# Redesigning a nanobody against OmpR

The target was transcriptional regulatory protein OmpR from Planctomycetota, possibly a single domain of it.

Target sequence: MVASPSTTYRVLIADDDAGFRETLESILEPHFLTLSVPSAERALEIVEHEPIHLALFDMHMHLLTGLDALRIIQQVRTGLPCILITADLTERLAQEARAAQAYGVLRKPVSRRDLLSEVYTALRDRYHDPNIPCTVS

Starting nanobody (both chains numbered sequentially): QVQLVQSGGGLVQAGGSLRLSCAASVRISSIDILGWYRQAPGKQRELVADILNDGRTGYADSGKGRFTISRDNAKNTVYLQMNRLKPEDTAVYYCHALIFRGRIISAWGQGTQVTVSS

Predicted complex (target, then binder):
């Protein structure tokens, strides 16, 4: 096979802030197929019907929290890497996220470098794809 | 298989009230989230209100303070009480059910027209 990307990964973004969703999309779209929704409830529907490889959840949404969504996903789709994003990262939240098997937690504001590094590392760890870059410029 | 059958709706003058009803083919205590969405002509379907099985509710800003979602487990029905209706509330309203036990199941009602005249 001629050298080419081995997989185009599909990344789900759930955040009720449209501006922040657009920011995440702009960072991720050059590298991934992105799907974005304004709520955890819509994200759960996407996970059921679309081949999602990684999910990003804002912690605070209007009904279900990002942590709620993470716990539900681990019951229905074990092993999907999920990253929480929050303005209010505390040691207690980090412990709860770890107990719920989150891949990671990112504090807002999120830099392009940190977001891409965390996403690529999660995908490499989960899917063992040798074509995933080791460093992000 | 979850079926949702809606009733209510119709034409009402601005300032008036309507109650939408949605009956489920399964016990609504087994549905994790029940909600109401609406779609005006030329617009995307948008959330109006939803209610989690534990009683937590969420409301979109457009109806906050005027709309109330509730559930009646005995009647197997979810309601949307809409007060102080405005012409911009004119839309087709849809009931929605989400279950996330085992697998994720989503179901929609057939839609009901609400028309608010000035």

Every structure here is a computer model, and every binding outcome is a prediction drawn from those models rather than a measurement.

## Step 1: G58Q and L98S

The binder's Gly58, in CDR2, grazed the target's His62 and Leu63, while Leu98 in CDR3 rested against the target's Glu41 and Glu45.

The pair was expected to hurt badly, so the starting design remained the baseline. No reliable complex emerged. Serine may have been too small to cover the surface under leucine, though either replacement could be responsible.

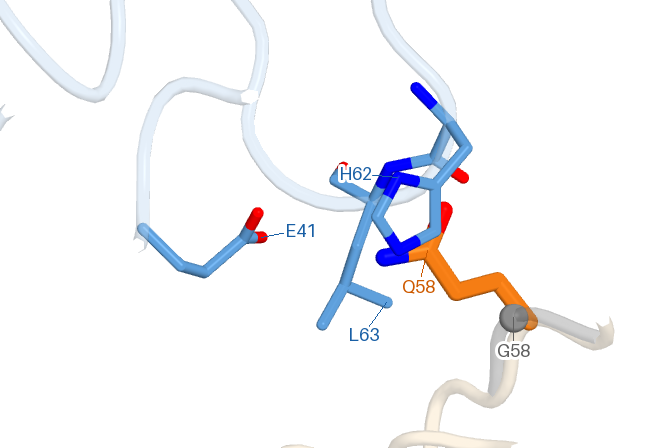
G58Q overlaid on the earlier pose near target Glu41, His62 and Leu63, with the old residue gray, the new one orange and the target blue. Each close-up shows one of several predicted models, with close polar atoms joined by dashes; the text follows the consensus of the predictions, so the two can differ.

## Step 2: G102L, I104P and S106N

In CDR3, Gly102 brushed the target's Val76. Ile104 sat against target Leu44, Glu48 and Val76, hydrogen-bonding to Glu48 through its backbone. Ser106 touched and hydrogen-bonded to target Glu45.

This variant was expected to be a much weaker binder and could not be placed with confidence. Proline is one suspect, since it restricts the backbone and has no amide hydrogen to donate.

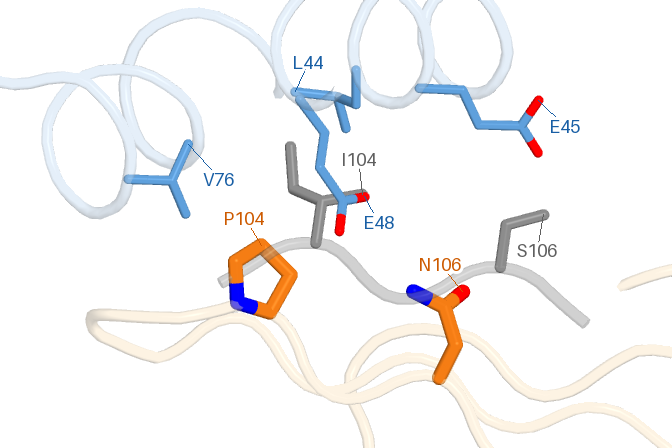
I104P and S106N beside target Leu44, Glu45, Glu48 and Val76.

## Step 3: I104L

This replacement moved a branch in the binder side chain lying against the target's Leu44, Glu48 and Val76.

It was expected to hurt, and the baseline stood. The binding mode became uncertain, leaving no contacts to explain why so conservative a change did poorly in this design.

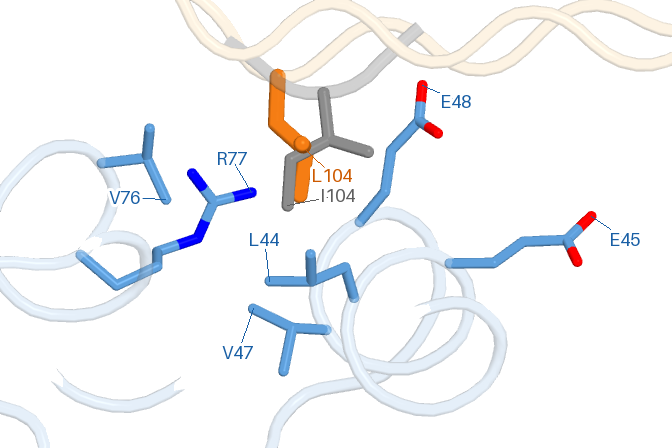
I104L among target Leu44, Glu45, Val47, Glu48, Val76 and Arg77.

## Step 4: G58F, F100W and G102S

The binder's Gly58 hardly reached target His62 and Leu63, and Gly102 only skimmed target Val76. Phe100 lay against the target's Leu44 and Ile72.

The result was expected to be a stronger binder and became the baseline. Phe58 settled onto His62 and Leu63, Trp100 additionally reached target Leu64, and Ser102 stayed peripheral. Binder Arg101 gained a backbone hydrogen bond to target Gln75, and Arg103 leaned on target Glu48, although binder Leu47 and Asp50 lost their links to His62. The larger rings probably buried more nonpolar surface, but their contributions were not separated.

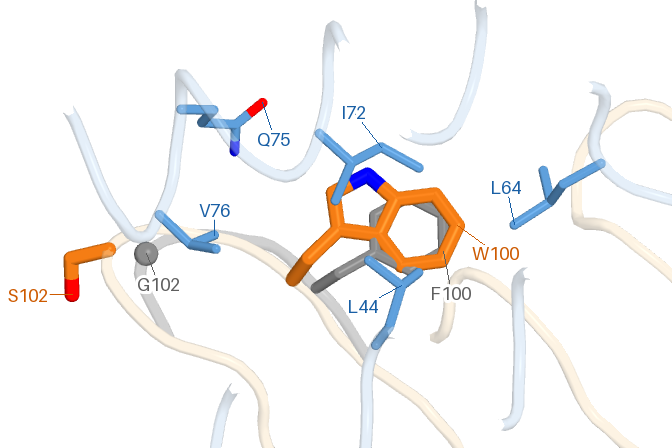
F100W and G102S with target Leu44, Leu64, Ile72, Gln75 and Val76.

## Step 5: S102L and R103H

The binder's Ser102 lay at the fringe of target Val76, and Arg103 rested on target Glu48 in a salt bridge.

A weaker binder was expected, so neither replacement was kept. Leu102 made no better contact, and His103 only brushed Glu48 and Val76. Mostly neutral histidine apparently gave up a charge pair without compensation.

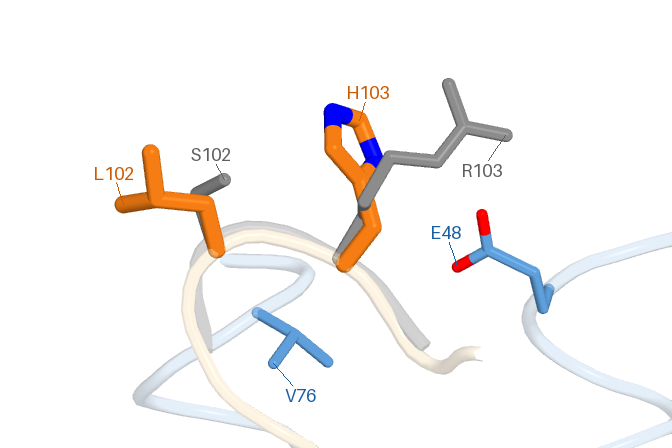
R103H and S102L near target Glu48 and Val76.

## Step 6: H96K, S102Q and I104N

The binder's His96 hydrogen-bonded to target Glu45, Ser102 grazed Val76, and Ile104 covered the target's Leu44, Glu48 and Val76.

Together these were expected to hurt severely. Without a dependable model the cause was unclear, but polar asparagine seemed a poor partner for leucine and valine.

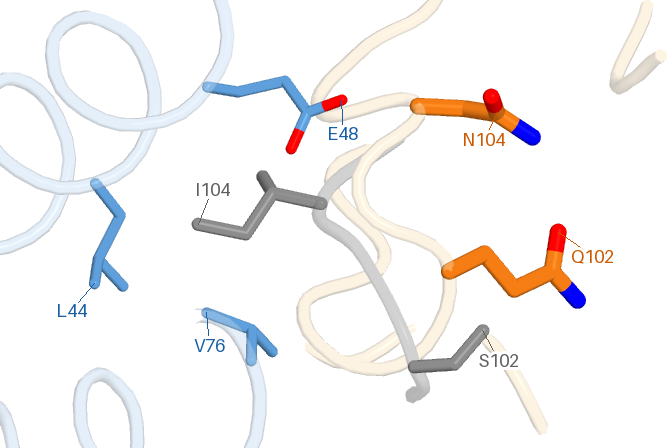
I104N and S102Q overlaid on the earlier pose, with target Leu44, Glu48 and Val76.

## Step 7: D50N, R56H and F58I

In CDR2, Asp50 touched target Leu63 and sat near the similarly charged Glu41. Arg56 bonded to the Leu63 backbone and formed a salt bridge with target Asp68. Phe58 lay over target His62 and Leu63.

The variant was expected to be a far weaker binder, and its position was unresolved. Any relief from charge repulsion may have been outweighed by removing the arginine and the aromatic ring.

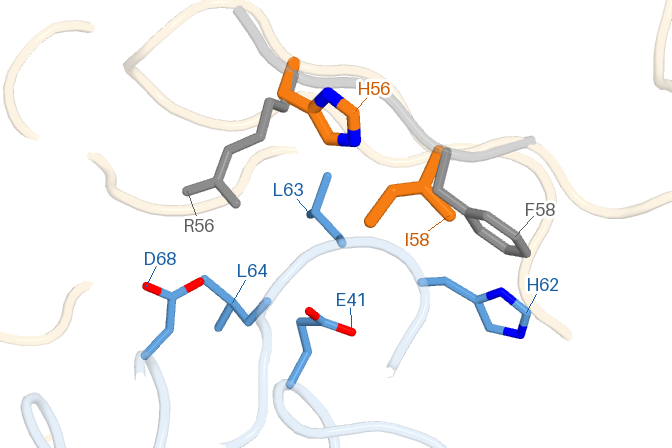
F58I and R56H overlaid on the earlier pose, with target Glu41, His62, Leu63, Leu64 and Asp68.

## Step 8: R56Q and W100F

The binder's Arg56 held the target's Asp68 and Leu63 backbone, while Trp100 spanned target Leu44, Leu64 and Ile72.

Changing both was expected to hurt greatly, and no convincing complex formed. Glutamine cannot make a salt bridge, and phenylalanine had not reached Leu64 in the starting design, so both may have contributed.

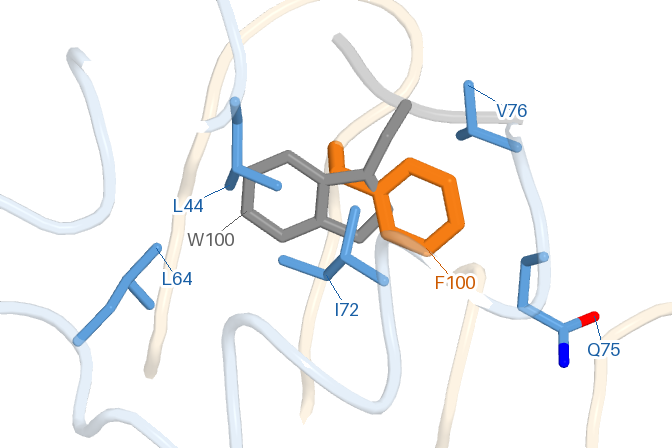
W100F beside target Leu44, Leu64, Ile72, Gln75 and Val76.

## Step 9: L52R and I104F

The binder's Leu52 nestled against target Leu63 and Leu64, and Ile104 against target Leu44, Glu48 and Val76.

This design was expected to be a much weaker binder, with no trustworthy placement. A charge against two leucines is plausibly costly, and a rigid ring may have crowded position 104.

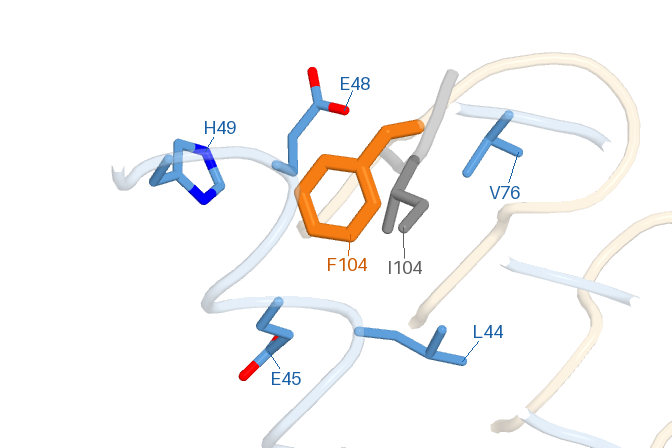
I104F overlaid on the earlier pose, with target Leu44, Glu45, Glu48, His49 and Val76.

## Step 10: I33H

The binder's Ile33, in CDR1, contacted the target's Glu41, Leu63 and Leu64.

Histidine was expected to help greatly and joined the baseline. It touched only Glu41, yet binder Leu47 regained contact with target His62, and Asp50 recovered its hydrogen bond there. A polar ring may have suited the acidic neighbor better and let the nearby binder surface settle.

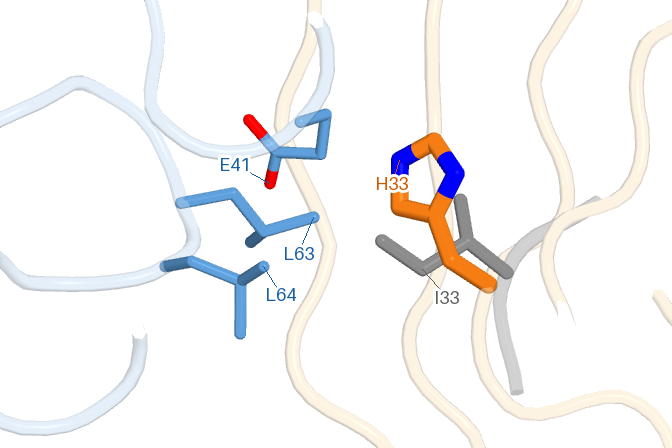
I33H with target Glu41, Leu63 and Leu64.

## Step 11: R56K and I104P

The binder's Arg56 engaged target Asp68 and the Leu63 backbone. Ile104 supplied side-chain packing and a backbone hydrogen bond to target Glu48.

The combination was expected to hurt heavily and yielded no credible arrangement. Lysine preserved the charge but not arginine's hydrogen-bonding geometry, while proline may again have distorted CDR3.

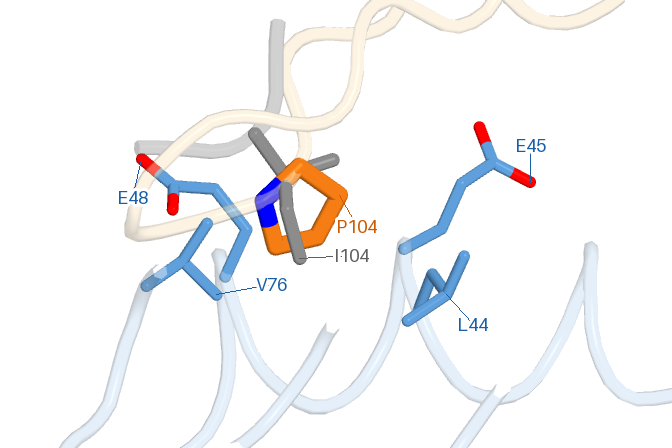
I104P overlaid on the earlier pose, with target Leu44, Glu45, Glu48 and Val76.

## Step 12: D50E, I104T and S106G

The binder's Asp50 hydrogen-bonded to target His62 and touched Leu63, close to Glu41. Ile104 and Ser106 lay along the target helix bearing Leu44, Glu45 and Glu48.

A far weaker binder was expected. The nanobody shifted: Glu50 met target Pro51 and paired with Arg77, Thr104 met target Arg126 and His128, and Gly106 grazed His128. Links to target His62, Asp68 and Glu45 vanished, suggesting that the original site could no longer hold it.

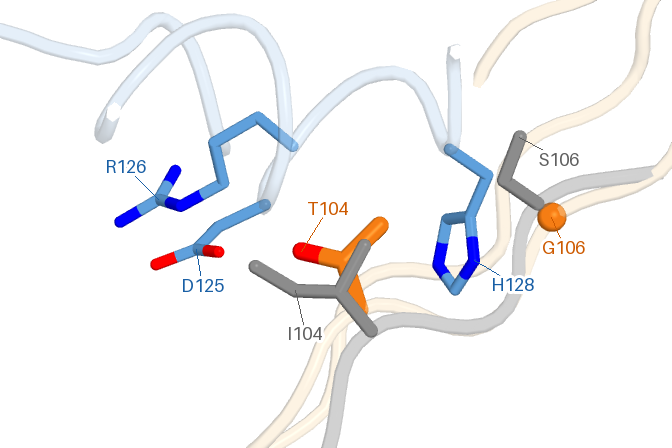
I104T and S106G with target Asp125, Arg126 and His128, the old binder overlaid on the new pose.

## Step 13: F58Q

In the current baseline, the binder's Phe58 rested on target His62.

Glutamine alone was expected to hurt badly. It touched target Leu63 instead, and binder Asp50 lost its hydrogen bond to His62. Binder Arg103 also stopped packing on target Glu48, though Trp108 gained a hydrogen bond to target Glu45. The phenyl ring probably helped organize the contacts around His62.

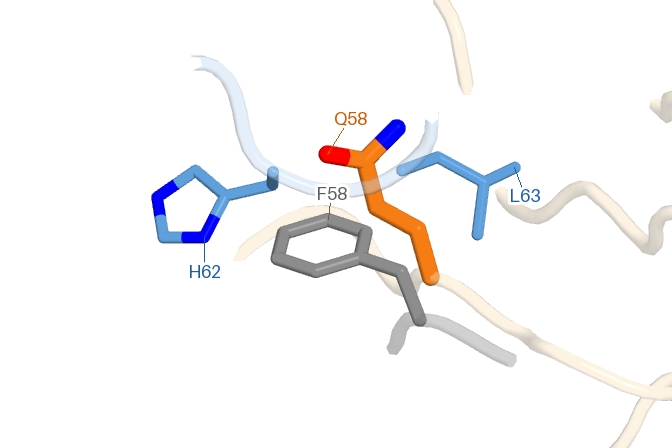
F58Q beside target His62 and Leu63.

## Step 14: W100Y, S102T and R103K

The binder's Trp100 covered target Leu44, Leu64 and Ile72, with a backbone hydrogen bond to Gln75. Ser102 skimmed target Val76, and Arg103 paired with target Glu48.

These conservative replacements were expected to make a much weaker binder. Tyr100 kept the packing but not the hydrogen bond, while Thr102 and Lys103 merely brushed Val76. Farther away, binder Arg56 released target Asp68 and Leu63, and Leu52 left Leu64. Scattered new contacts apparently could not offset losses that included the salt bridges.

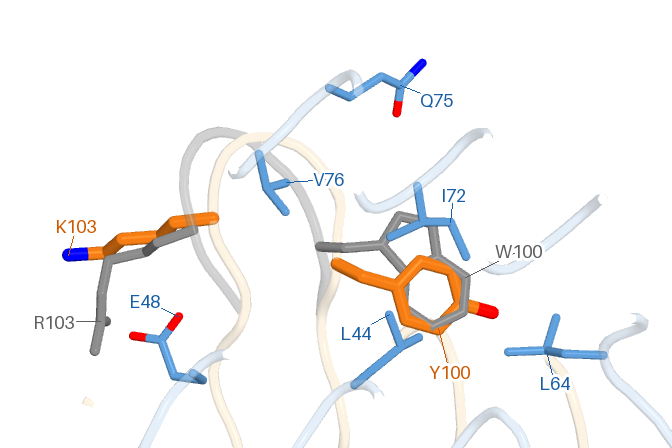
W100Y and R103K with target Leu44, Glu48, Leu64, Ile72, Gln75 and Val76.

## Step 15: L98K

The binder's Leu98 lay against the target's acidic Glu41 and Glu45.

Lysine was expected to hurt considerably. It did form a salt bridge with Glu45 and a hydrogen bond to the Glu41 backbone. However, binder His33 left Glu41, His96 lost its bond to Glu45, and Trp100 lost its bond to target Gln75. The new charge pair seemingly came at its neighbors' expense.

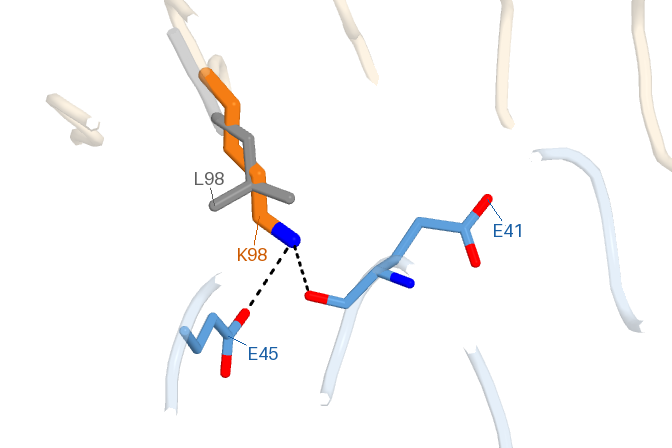
L98K with target Glu41 and Glu45.

## Step 16: H33Y and I104L

The binder's His33 touched target Glu41. Ile104 contacted target Leu44, Glu48 and Val76, with its backbone bonded to Glu48.

The pair was expected to help and became the baseline. Tyr33 reached both Glu41 and target Leu63, and Leu104 added target Val47 while giving up the backbone bond. Packing also appeared between binder Tyr37 and target Arg42, Asp50 and His62, and Leu98 and Leu44.

Broader packing perhaps outweighed the loss of binder His96's bond to Glu45 and Arg103's salt bridge to Glu48. Because I104L was expected to hurt in step 3, either its effect depended on context or tyrosine carried the pair.

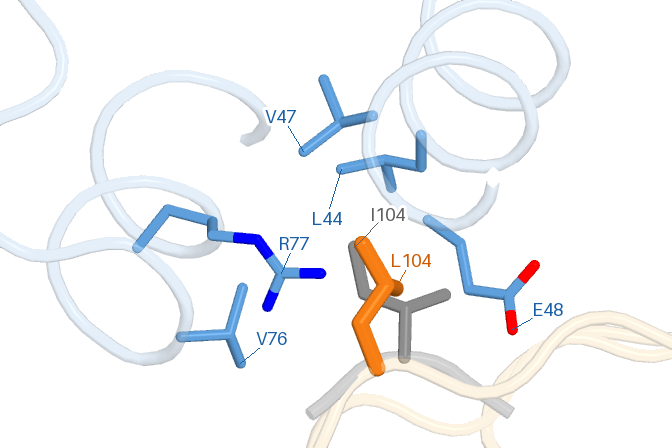
I104L among target Leu44, Val47, Glu48, Val76 and Arg77.

## Step 17: Y33M, D50S and S106N

The binder's Tyr33 contacted target Glu41 and Leu63. Asp50, near Glu41, touched target His62 and Leu63 and hydrogen-bonded to His62. Ser106 rested on target Glu45.

This set was expected to be a far weaker binder. Met33 additionally reached target Leu64 and Asn106 gained hydrogen bonds to target Glu48, but Ser50 scarcely touched Leu63. Binder Leu47 left His62, and the backbone bonds to target Gln75 disappeared. Those lost anchors likely mattered more than the gains.

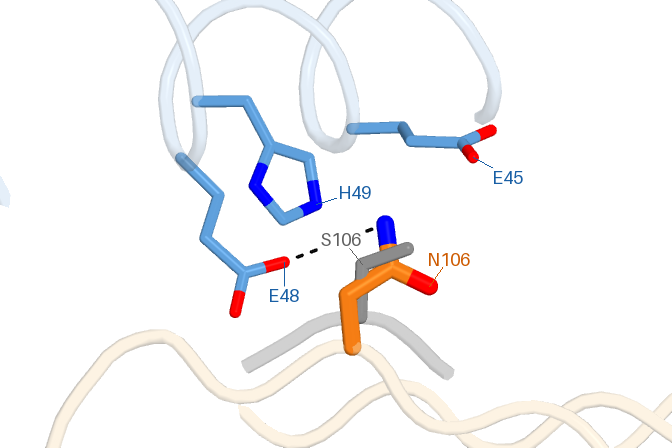
S106N beside target Glu45, Glu48 and His49.

## Step 18: Y33R and L98V

The binder's Tyr33 lay on target Glu41 and Leu63, and Leu98 on target Glu41 and Leu44.

These replacements were expected to hurt severely, and no well-defined complex resulted. Arginine may have fitted poorly despite complementing Glu41, or valine may have been too short.

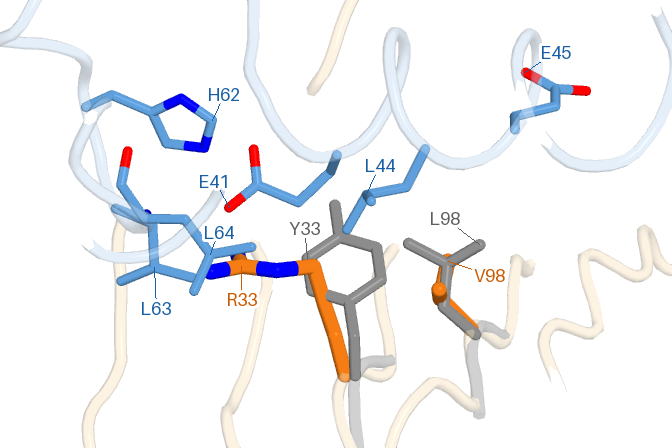
Y33R and L98V overlaid on the earlier pose, with target Glu41, Leu44, Glu45, His62, Leu63 and Leu64.

## What this target wants from a binder

The best design came from step 16 and carried I33Y, G58F, F100W, G102S and I104L. It was expected to be a much stronger binder than the start, with a confidently modeled interface.

Final sequence: QVQLVQSGGGLVQAGGSLRLSCAASVRISSIDYLGWYRQAPGKQRELVADILNDGRTFYADSGKGRFTISRDNAKNTVYLQMNRLKPEDTAVYYCHALIWRSRLISAWGQGTQVTVSS

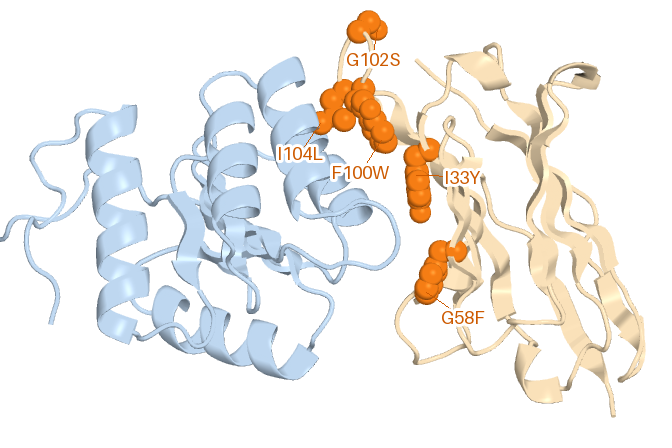
The final complex, with the target pale blue, the binder pale orange and side chains that differ from the start as orange spheres.

The predictions favored nonpolar CDR3 side chains across the target's helices: leucine at 98 against Glu41 and Leu44, tryptophan at 100 against Leu44, Leu64 and Ile72, and leucine or isoleucine at 104 against Leu44, Glu48 and Val76. Backbone bonds from binder positions 100 and 101 to target Gln75 accompanied that packing, while position 102 stayed peripheral.

Around the target's His62 to Leu64 loop, they favored phenylalanine at binder position 58, leucine at 52 and a polar aromatic ring at 33, beside target Glu41. Every variant that replaced binder Asp50, the partner of His62, or Arg56, the partner of Asp68, fared much worse, though always alongside other replacements. Framework Tyr37, Leu47 and Trp108 completed the interface at target Arg42, His62 and Glu45.

The predictions argued most directly against glutamine at binder position 58 and lysine at 98. Combinations placing proline, a polar residue or phenylalanine at 104 also did poorly. Although this target surface is acidic, the models favored preserving close packing over adding positive charge.